# Nanobody substitutions against a cupin protein

Target, an (S)-ureidoglycine aminohydrolase cupin domain-containing protein from Oceanospirillales: MSSTKIIDFKKSTVSPAVSVVDAERRISGAPEQSLQNIYAAESQKLLSGTWSSEIGKWSVDYSHRHEFCYLVHGHIVLTDEDGEESTFKAGDAFVIPVGFKGSWEVIEPVTKYYVIYNTP

Starting nanobody: QVQLVETGGGLVQAGGSLRLSCVASGGTFSKLSMGWFRQAPGKERDFVAGITRSDGKPYYQDSVKGRFTISRDNAKNTVYLQMNSLKPEDTAVYYCKASRGDLPELILGPGVWGRGTLVTVSS

Predicted structure:
Amino acid sequence: MSSTKIIDFKKSTVSPAVSVVDAERRISGAPEQSLQNIYAAESQKLLSGTWSSEIGKWSVDYSHRHEFCYLVHGHIVLTDEDGEESTFKAGDAFVIPVGFKGSWEVIEPVTKYYVIYNTP
Amino acid sequence: QVQLVETGGGLVQAGGSLRLSCVASGGTFSKLSMGWFRQAPGKERDFVAGITRSDGKPYYQDSVKGRFTISRDNAKNTVYLQMNSLKPEDTAVYYCKASRGDLPELILGPGVWGRGTLVTVSS
Repeated sequence: MSSTKIIDFKKSTVSPAVSVVDAERRISGAPEQSLQNIYAAESQKLLSGTWSSEIGKWSVDYSHRHEFCYLVHGHIVLTDEDGEESTFKAGDAFVIPVGFKGSWEVIEPVTKYYVIYNTP
Repeated sequence: QVQLVETGGGLVQAGGSLRLSCVASGGTFSKLSMGWFRQAPGKERDFVAGITRSDGKPYYQDSVKGRFTISRDNAKNTVYLQMNSLKPEDTAVYYCKASRGDLPELILGPGVWGRGTLVTVSS
């Protein structure tokens, strides 16, 4: 029996899941993305890890989750359904609340840390 | 709505093999990304393998690469997990998951889950 331990991202051995943004959602480019979901709890309701993307733009729909993001590198623009843009760069933190729909645009290749809470 | 039923679990000796099946009903199977997760006793449910709807490319957790193979048969609405060279640490309830999204959505999104099938690997 072991006690609960801190999960250190630097020590993670999770292999990246590499994919290209789904063609149906692409607006520009065909960015390759890399995902390391390092921590999962509550039967996959609470998730945390790292994610990166090449330059491109695609549509998003956050109907079922809240997501905290901290940008380690890069420059992105999120645009909502009303056309309002929110710009973030390395060192910025933000939350994408459940219900958000719009687009993600990567201006400079991005890496983020995330925490996701999946709603029922 | 999509429903998933896993079969194929059981007791096996270390070094042995098992093949899990997951049959999907109630949707368009060819539009689903499919995956396998597992939950070992006292652990959280963890990703094992996935196969995308778009190109059918597999993805594996490092601990199972070379030992496990995920595949799909769209004509039978079934995804498989062939598990070879099984180890005691592979003991878990294995769950099938479906998602309408691509690989990141399969891994991160809520998706649809099966009820699970128990795999026990004895030493």

The site combines hydrophobic strand residues (target A17, L35, L47, W51, Y114 and I116) with charged and polar ones (target D22, E24, R25, Q44 and R65). Numbering is sequential along each chain, and residues not marked "target" belong to the nanobody. All structures and binding outcomes here come from computation, not experiment.

## 1. L108D

Problem: What does L108D, in CDR3, do to the starting design?

Solution: L108D is predicted to weaken binding greatly. Leucine rests against target L35, N37, L47, Y114 and I116, with a backbone hydrogen bond to target N118. Aspartate yields no reliable pose, probably because burying a charge in this greasy patch is costly.

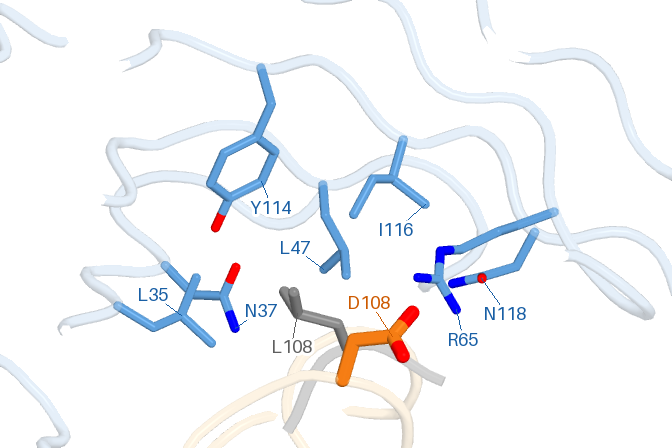
L108D (old side chain gray, new orange) with target L35, L47, Y114 and I116 (blue). The close-ups each come from a single predicted structure, whose polar contacts are dashed; the text follows the consensus of the predictions, so the two can differ.

## 2. G109E

Problem: How does G109E, next door, fare?

Solution: Predicted binding is essentially unchanged, so the start remains the running best. Glycine grazes target N118, whereas glutamate forms a salt bridge with target R65. Meanwhile, E105 switches from target R65 to target R25, suggesting a reshuffle with little net benefit.

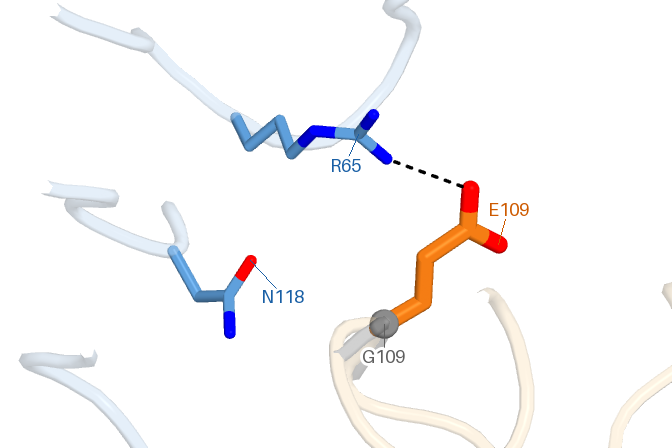
G109E with target R65 and N118.

## 3. L103F

Problem: What follows from L103F in CDR3?

Solution: L103F is predicted to strengthen binding and becomes the running best. Leucine contacts target A17; phenylalanine also reaches target S19, Q33 and L35, and its backbone hydrogen-bonds to target R25. The broad ring likely covers the strands better.

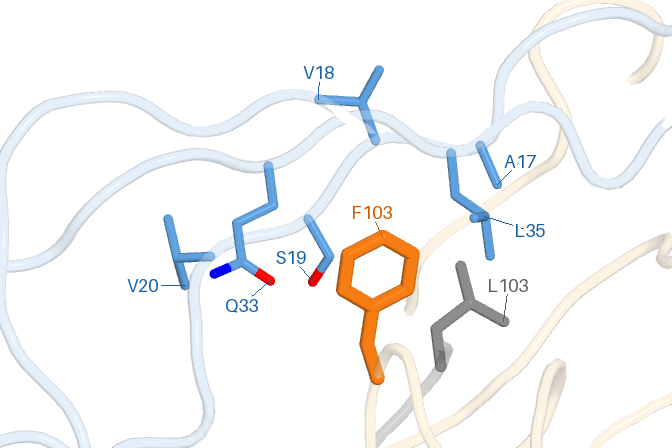
L103F with target A17, S19, Q33 and L35.

## 4. F103I + L108I

Problem: How does F103I + L108I compare with the running best?

Solution: The pair is predicted to diminish binding sharply. I103 only brushes target S19, giving up the ring's contacts, and I108 misses target Y114. This candidate cannot separate the two effects.

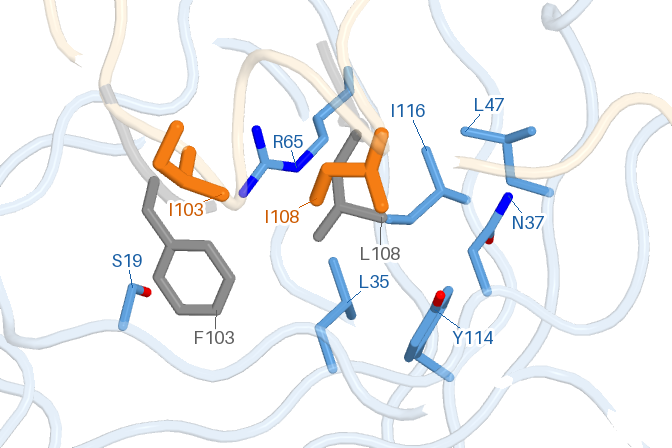
F103I + L108I with target S19, L35, L47, Y114 and I116.

## 5. L108I

Problem: What does L108I do alone?

Solution: It is predicted to weaken binding greatly. Isoleucine keeps target L35, L47 and I116 but loses target Y114. Although as hydrophobic as leucine, it branches nearer the backbone, which may spoil the fit.

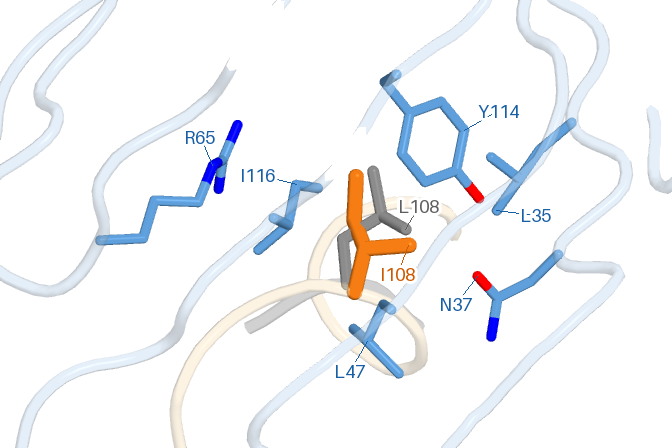
L108I with target L35, L47, Y114 and I116.

## 6. D102N + P104F

Problem: What happens with D102N + P104F in CDR3?

Solution: This candidate is predicted to boost binding and becomes the running best. Proline only skims the surface, whereas F104 lies against target A17, V18, S19, Q33, S34, L35 and W51. N102 still touches target D22, without aspartate's like charge. Better packing, less repulsion or both could be responsible. The pose also shifts, leaving F103 against target A17.

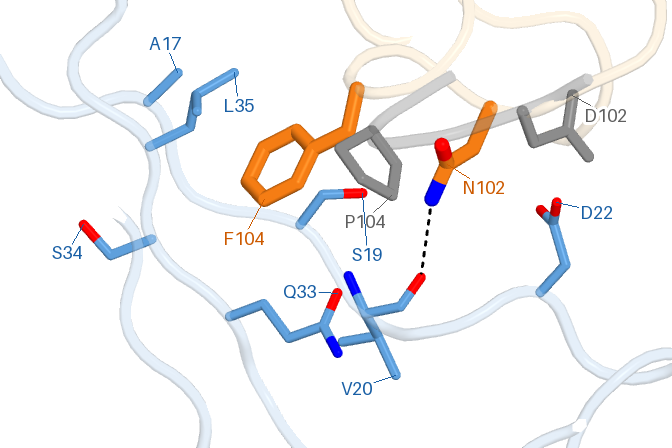
D102N + P104F with target A17, S19, D22, Q33 and L35.

## 7. N102T + F103L

Problem: How does N102T + F103L fare?

Solution: The pair is predicted to diminish binding. Threonine preserves contact with target D22, but leucine only grazes target A17, where phenylalanine sits firmly. Losing the ring is a plausible cause, consistent with candidate 3, though threonine may contribute.

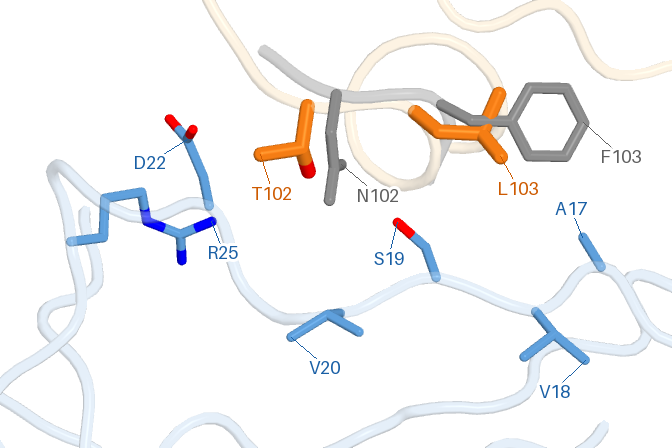
N102T + F103L with target A17, V18 and D22.

## 8. R53I + F103Q

Problem: What is the effect of R53I + F103Q, spanning CDR2 and CDR3?

Solution: Together they are predicted to weaken binding severely. R53 forms salt bridges with target D22 and E24; isoleucine makes no lasting contact. Q103 leaves target A17 for target S19 and hydrogen-bonds to target R25 and Q33. These bonds apparently cannot offset the combined losses.

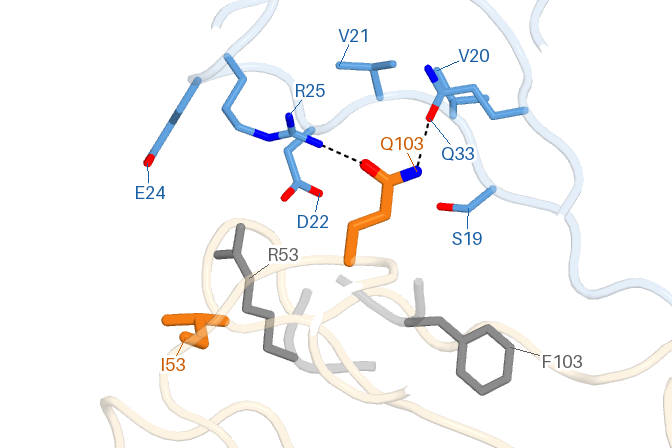
R53I + F103Q with target S19, D22, E24, R25 and Q33.

## 9. L108I

Problem: What does L108I do with N102 and F104 present?

Solution: It is again predicted to weaken binding, though less steeply. Position 108 loses target Y114 as before, and F104 loses target V18. Leucine's shape seems to matter in both backgrounds.

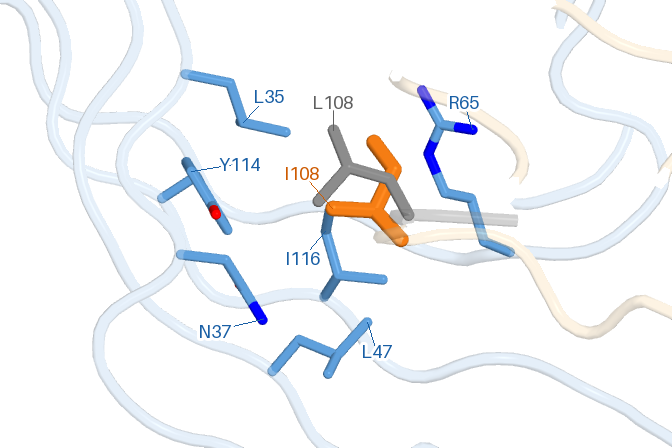
L108I with target L35, L47, Y114 and I116.

## 10. Y59M + P110T

Problem: How does Y59M + P110T, in CDR2 and CDR3, compare?

Solution: This candidate is predicted to diminish binding. Methionine touches target A17 and V18 but lacks tyrosine's hydrogen bond to the target V18 backbone. T110 gives up proline's contact with target H64, and framework R45 loses target S43 and Q44. Either substitution could be responsible.

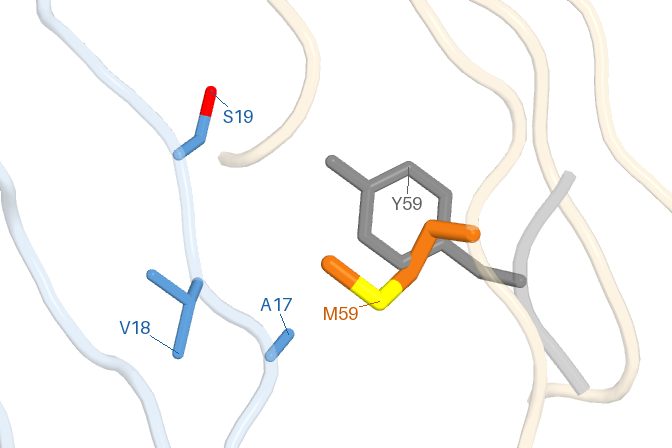
Y59M with target A17, V18 and S19.

## 11. Y59F

Problem: What happens when Y59F removes the hydroxyl?

Solution: Y59F is predicted to weaken binding. Both the hydrogen bond to target V18 and the packing against target A17 disappear, suggesting that the hydroxyl holds the ring in place.

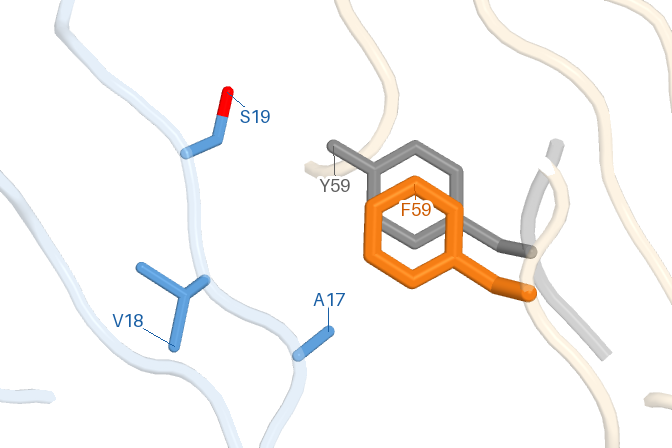
Y59F with target A17, V18 and S19.

## 12. Y59F + L108M

Problem: What does Y59F + L108M do?

Solution: The pair is predicted to diminish binding greatly. F59 again only brushes target V18, while M108 keeps target L35 and I116 but loses target L47 and Y114. The drop exceeds that of Y59F alone, so flexible methionine probably fits less well than leucine.

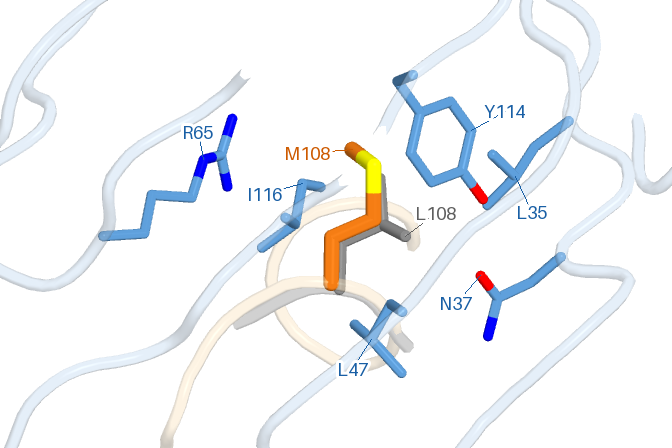
L108M with target L35, L47, Y114 and I116.

## 13. F104W

Problem: How does the larger ring of F104W fare?

Solution: F104W is predicted to weaken binding sharply. Tryptophan retains most of phenylalanine's contacts and adds a hydrogen bond to target Q33, but loses target W51. Y59 also loses target A17. The extra bulk may prevent snug seating.

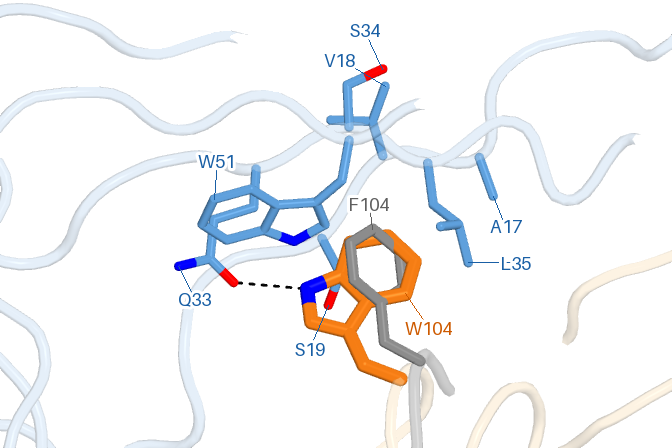
F104W with target A17, Q33, L35 and W51.

## 14. Y59S + F104W

Problem: What follows from Y59S + F104W?

Solution: This candidate is predicted to diminish binding severely. Serine loses tyrosine's packing and hydrogen bond, while W104 bonds to target Q33 but misses target V18, S34 and W51. The pose shifts, and the smaller residue does not appear to compensate for the larger.

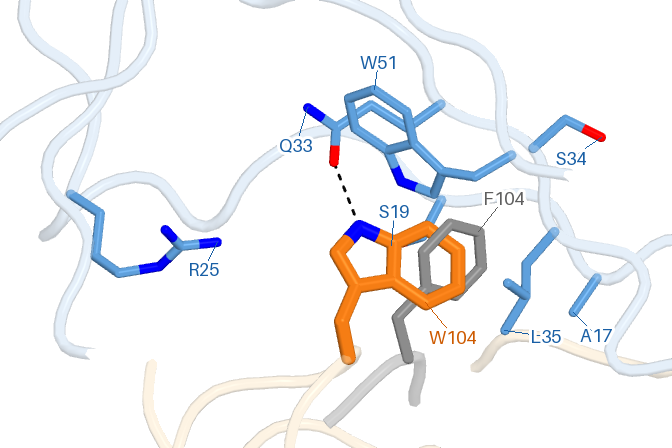
F104W with target A17, S19, Q33, L35 and W51.

## 15. Y59S

Problem: What does Y59S do by itself?

Solution: Y59S is predicted to weaken binding greatly. Serine has no stable contact where tyrosine holds target A17 and V18, and framework contacts with target E42, S43 and Q44 are lost. The steeper drop than with Y59F suggests that the ring matters alongside the hydroxyl.

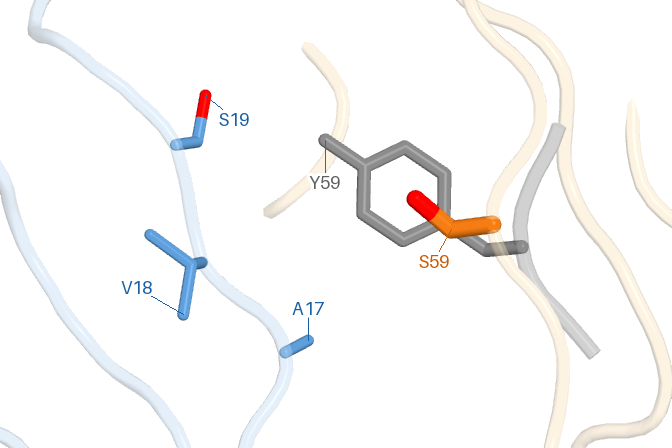
Y59S with target A17, V18 and S19.

## 16. T52N

Problem: How does T52N in CDR2 fare?

Solution: T52N is predicted to boost binding and becomes the running best. Neither threonine nor asparagine touches the target consistently, so the contacts do not explain the gain.

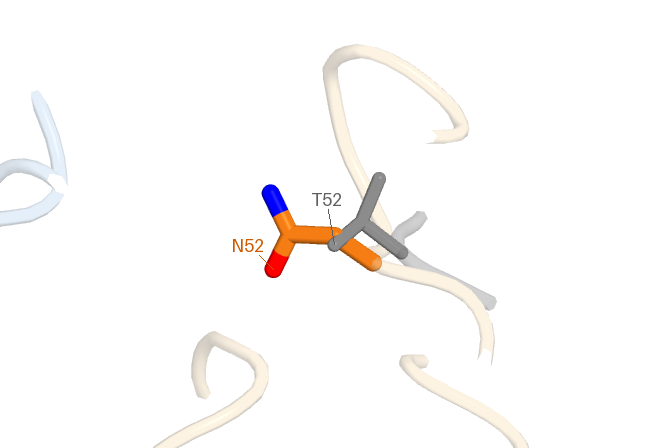
T52N, with no target residue near enough to draw.

## 17. G109M

Problem: What is the effect of G109M in CDR3?

Solution: Predicted binding stays about level, and the running best stands. Like glycine, methionine only skims target R65 and N118, and it also brushes target D61. E105 trades its salt bridge with target R65 for one with target R25, near the like charge of target D22.

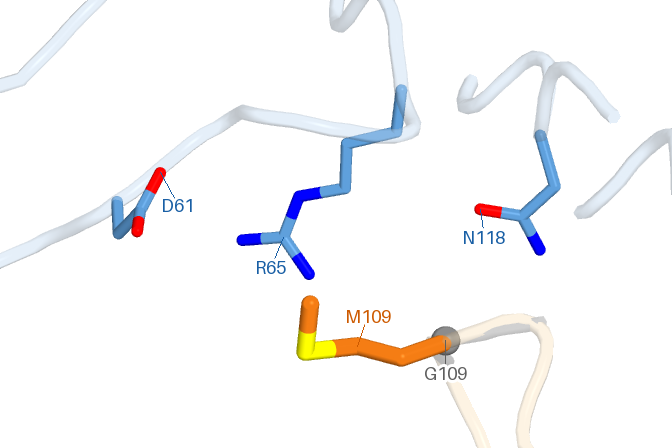
G109M with target D61, R65 and N118.

## The best design

The overall best carries T52N + D102N + L103F + P104F, which together are predicted to strengthen binding greatly over the start, with a confidently modelled interface.

Final sequence: QVQLVETGGGLVQAGGSLRLSCVASGGTFSKLSMGWFRQAPGKERDFVAGINRSDGKPYYQDSVKGRFTISRDNAKNTVYLQMNSLKPEDTAVYYCKASRGNFFELILGPGVWGRGTLVTVSS

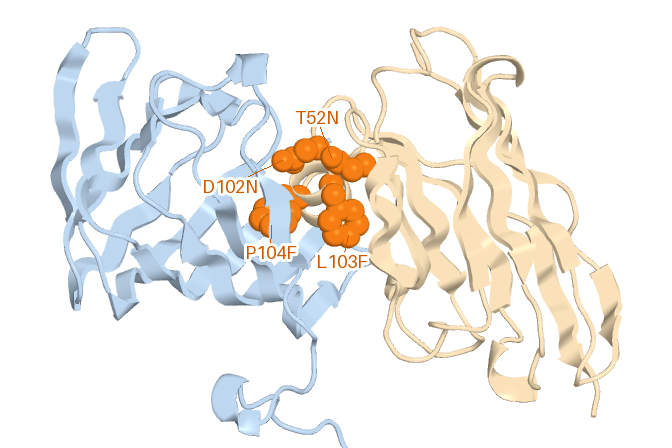
The final complex, with the target pale blue, the nanobody pale orange and side chains that differ from the start as orange spheres.

## What this target wants

The predictions favor precisely shaped hydrophobic CDR3 side chains on the target's strands: phenylalanine at 103 against target A17, phenylalanine at 104 reaching target L35 and W51, and leucine at 108 reaching target Y114 and I116. In CDR2, they favor tyrosine at 59, whose ring packs while its hydroxyl bonds to the target backbone, and asparagine at 52, for unclear reasons.

The favored design also meets acidic target D22 and E24 with positive R53, places neutral N102 beside target D22, and rests P110 on target H64, although none of these is tested alone. Framework F37, R45 and W113 contact target Q44 but are never varied.

The predictions argue against aspartate, isoleucine or methionine at 108, tryptophan at 104, and removing the ring or hydroxyl at 59. Non-aromatic residues at 103 also look unfavorable, though mostly in paired substitutions, and glutamate or methionine at 109 brings no expected gain.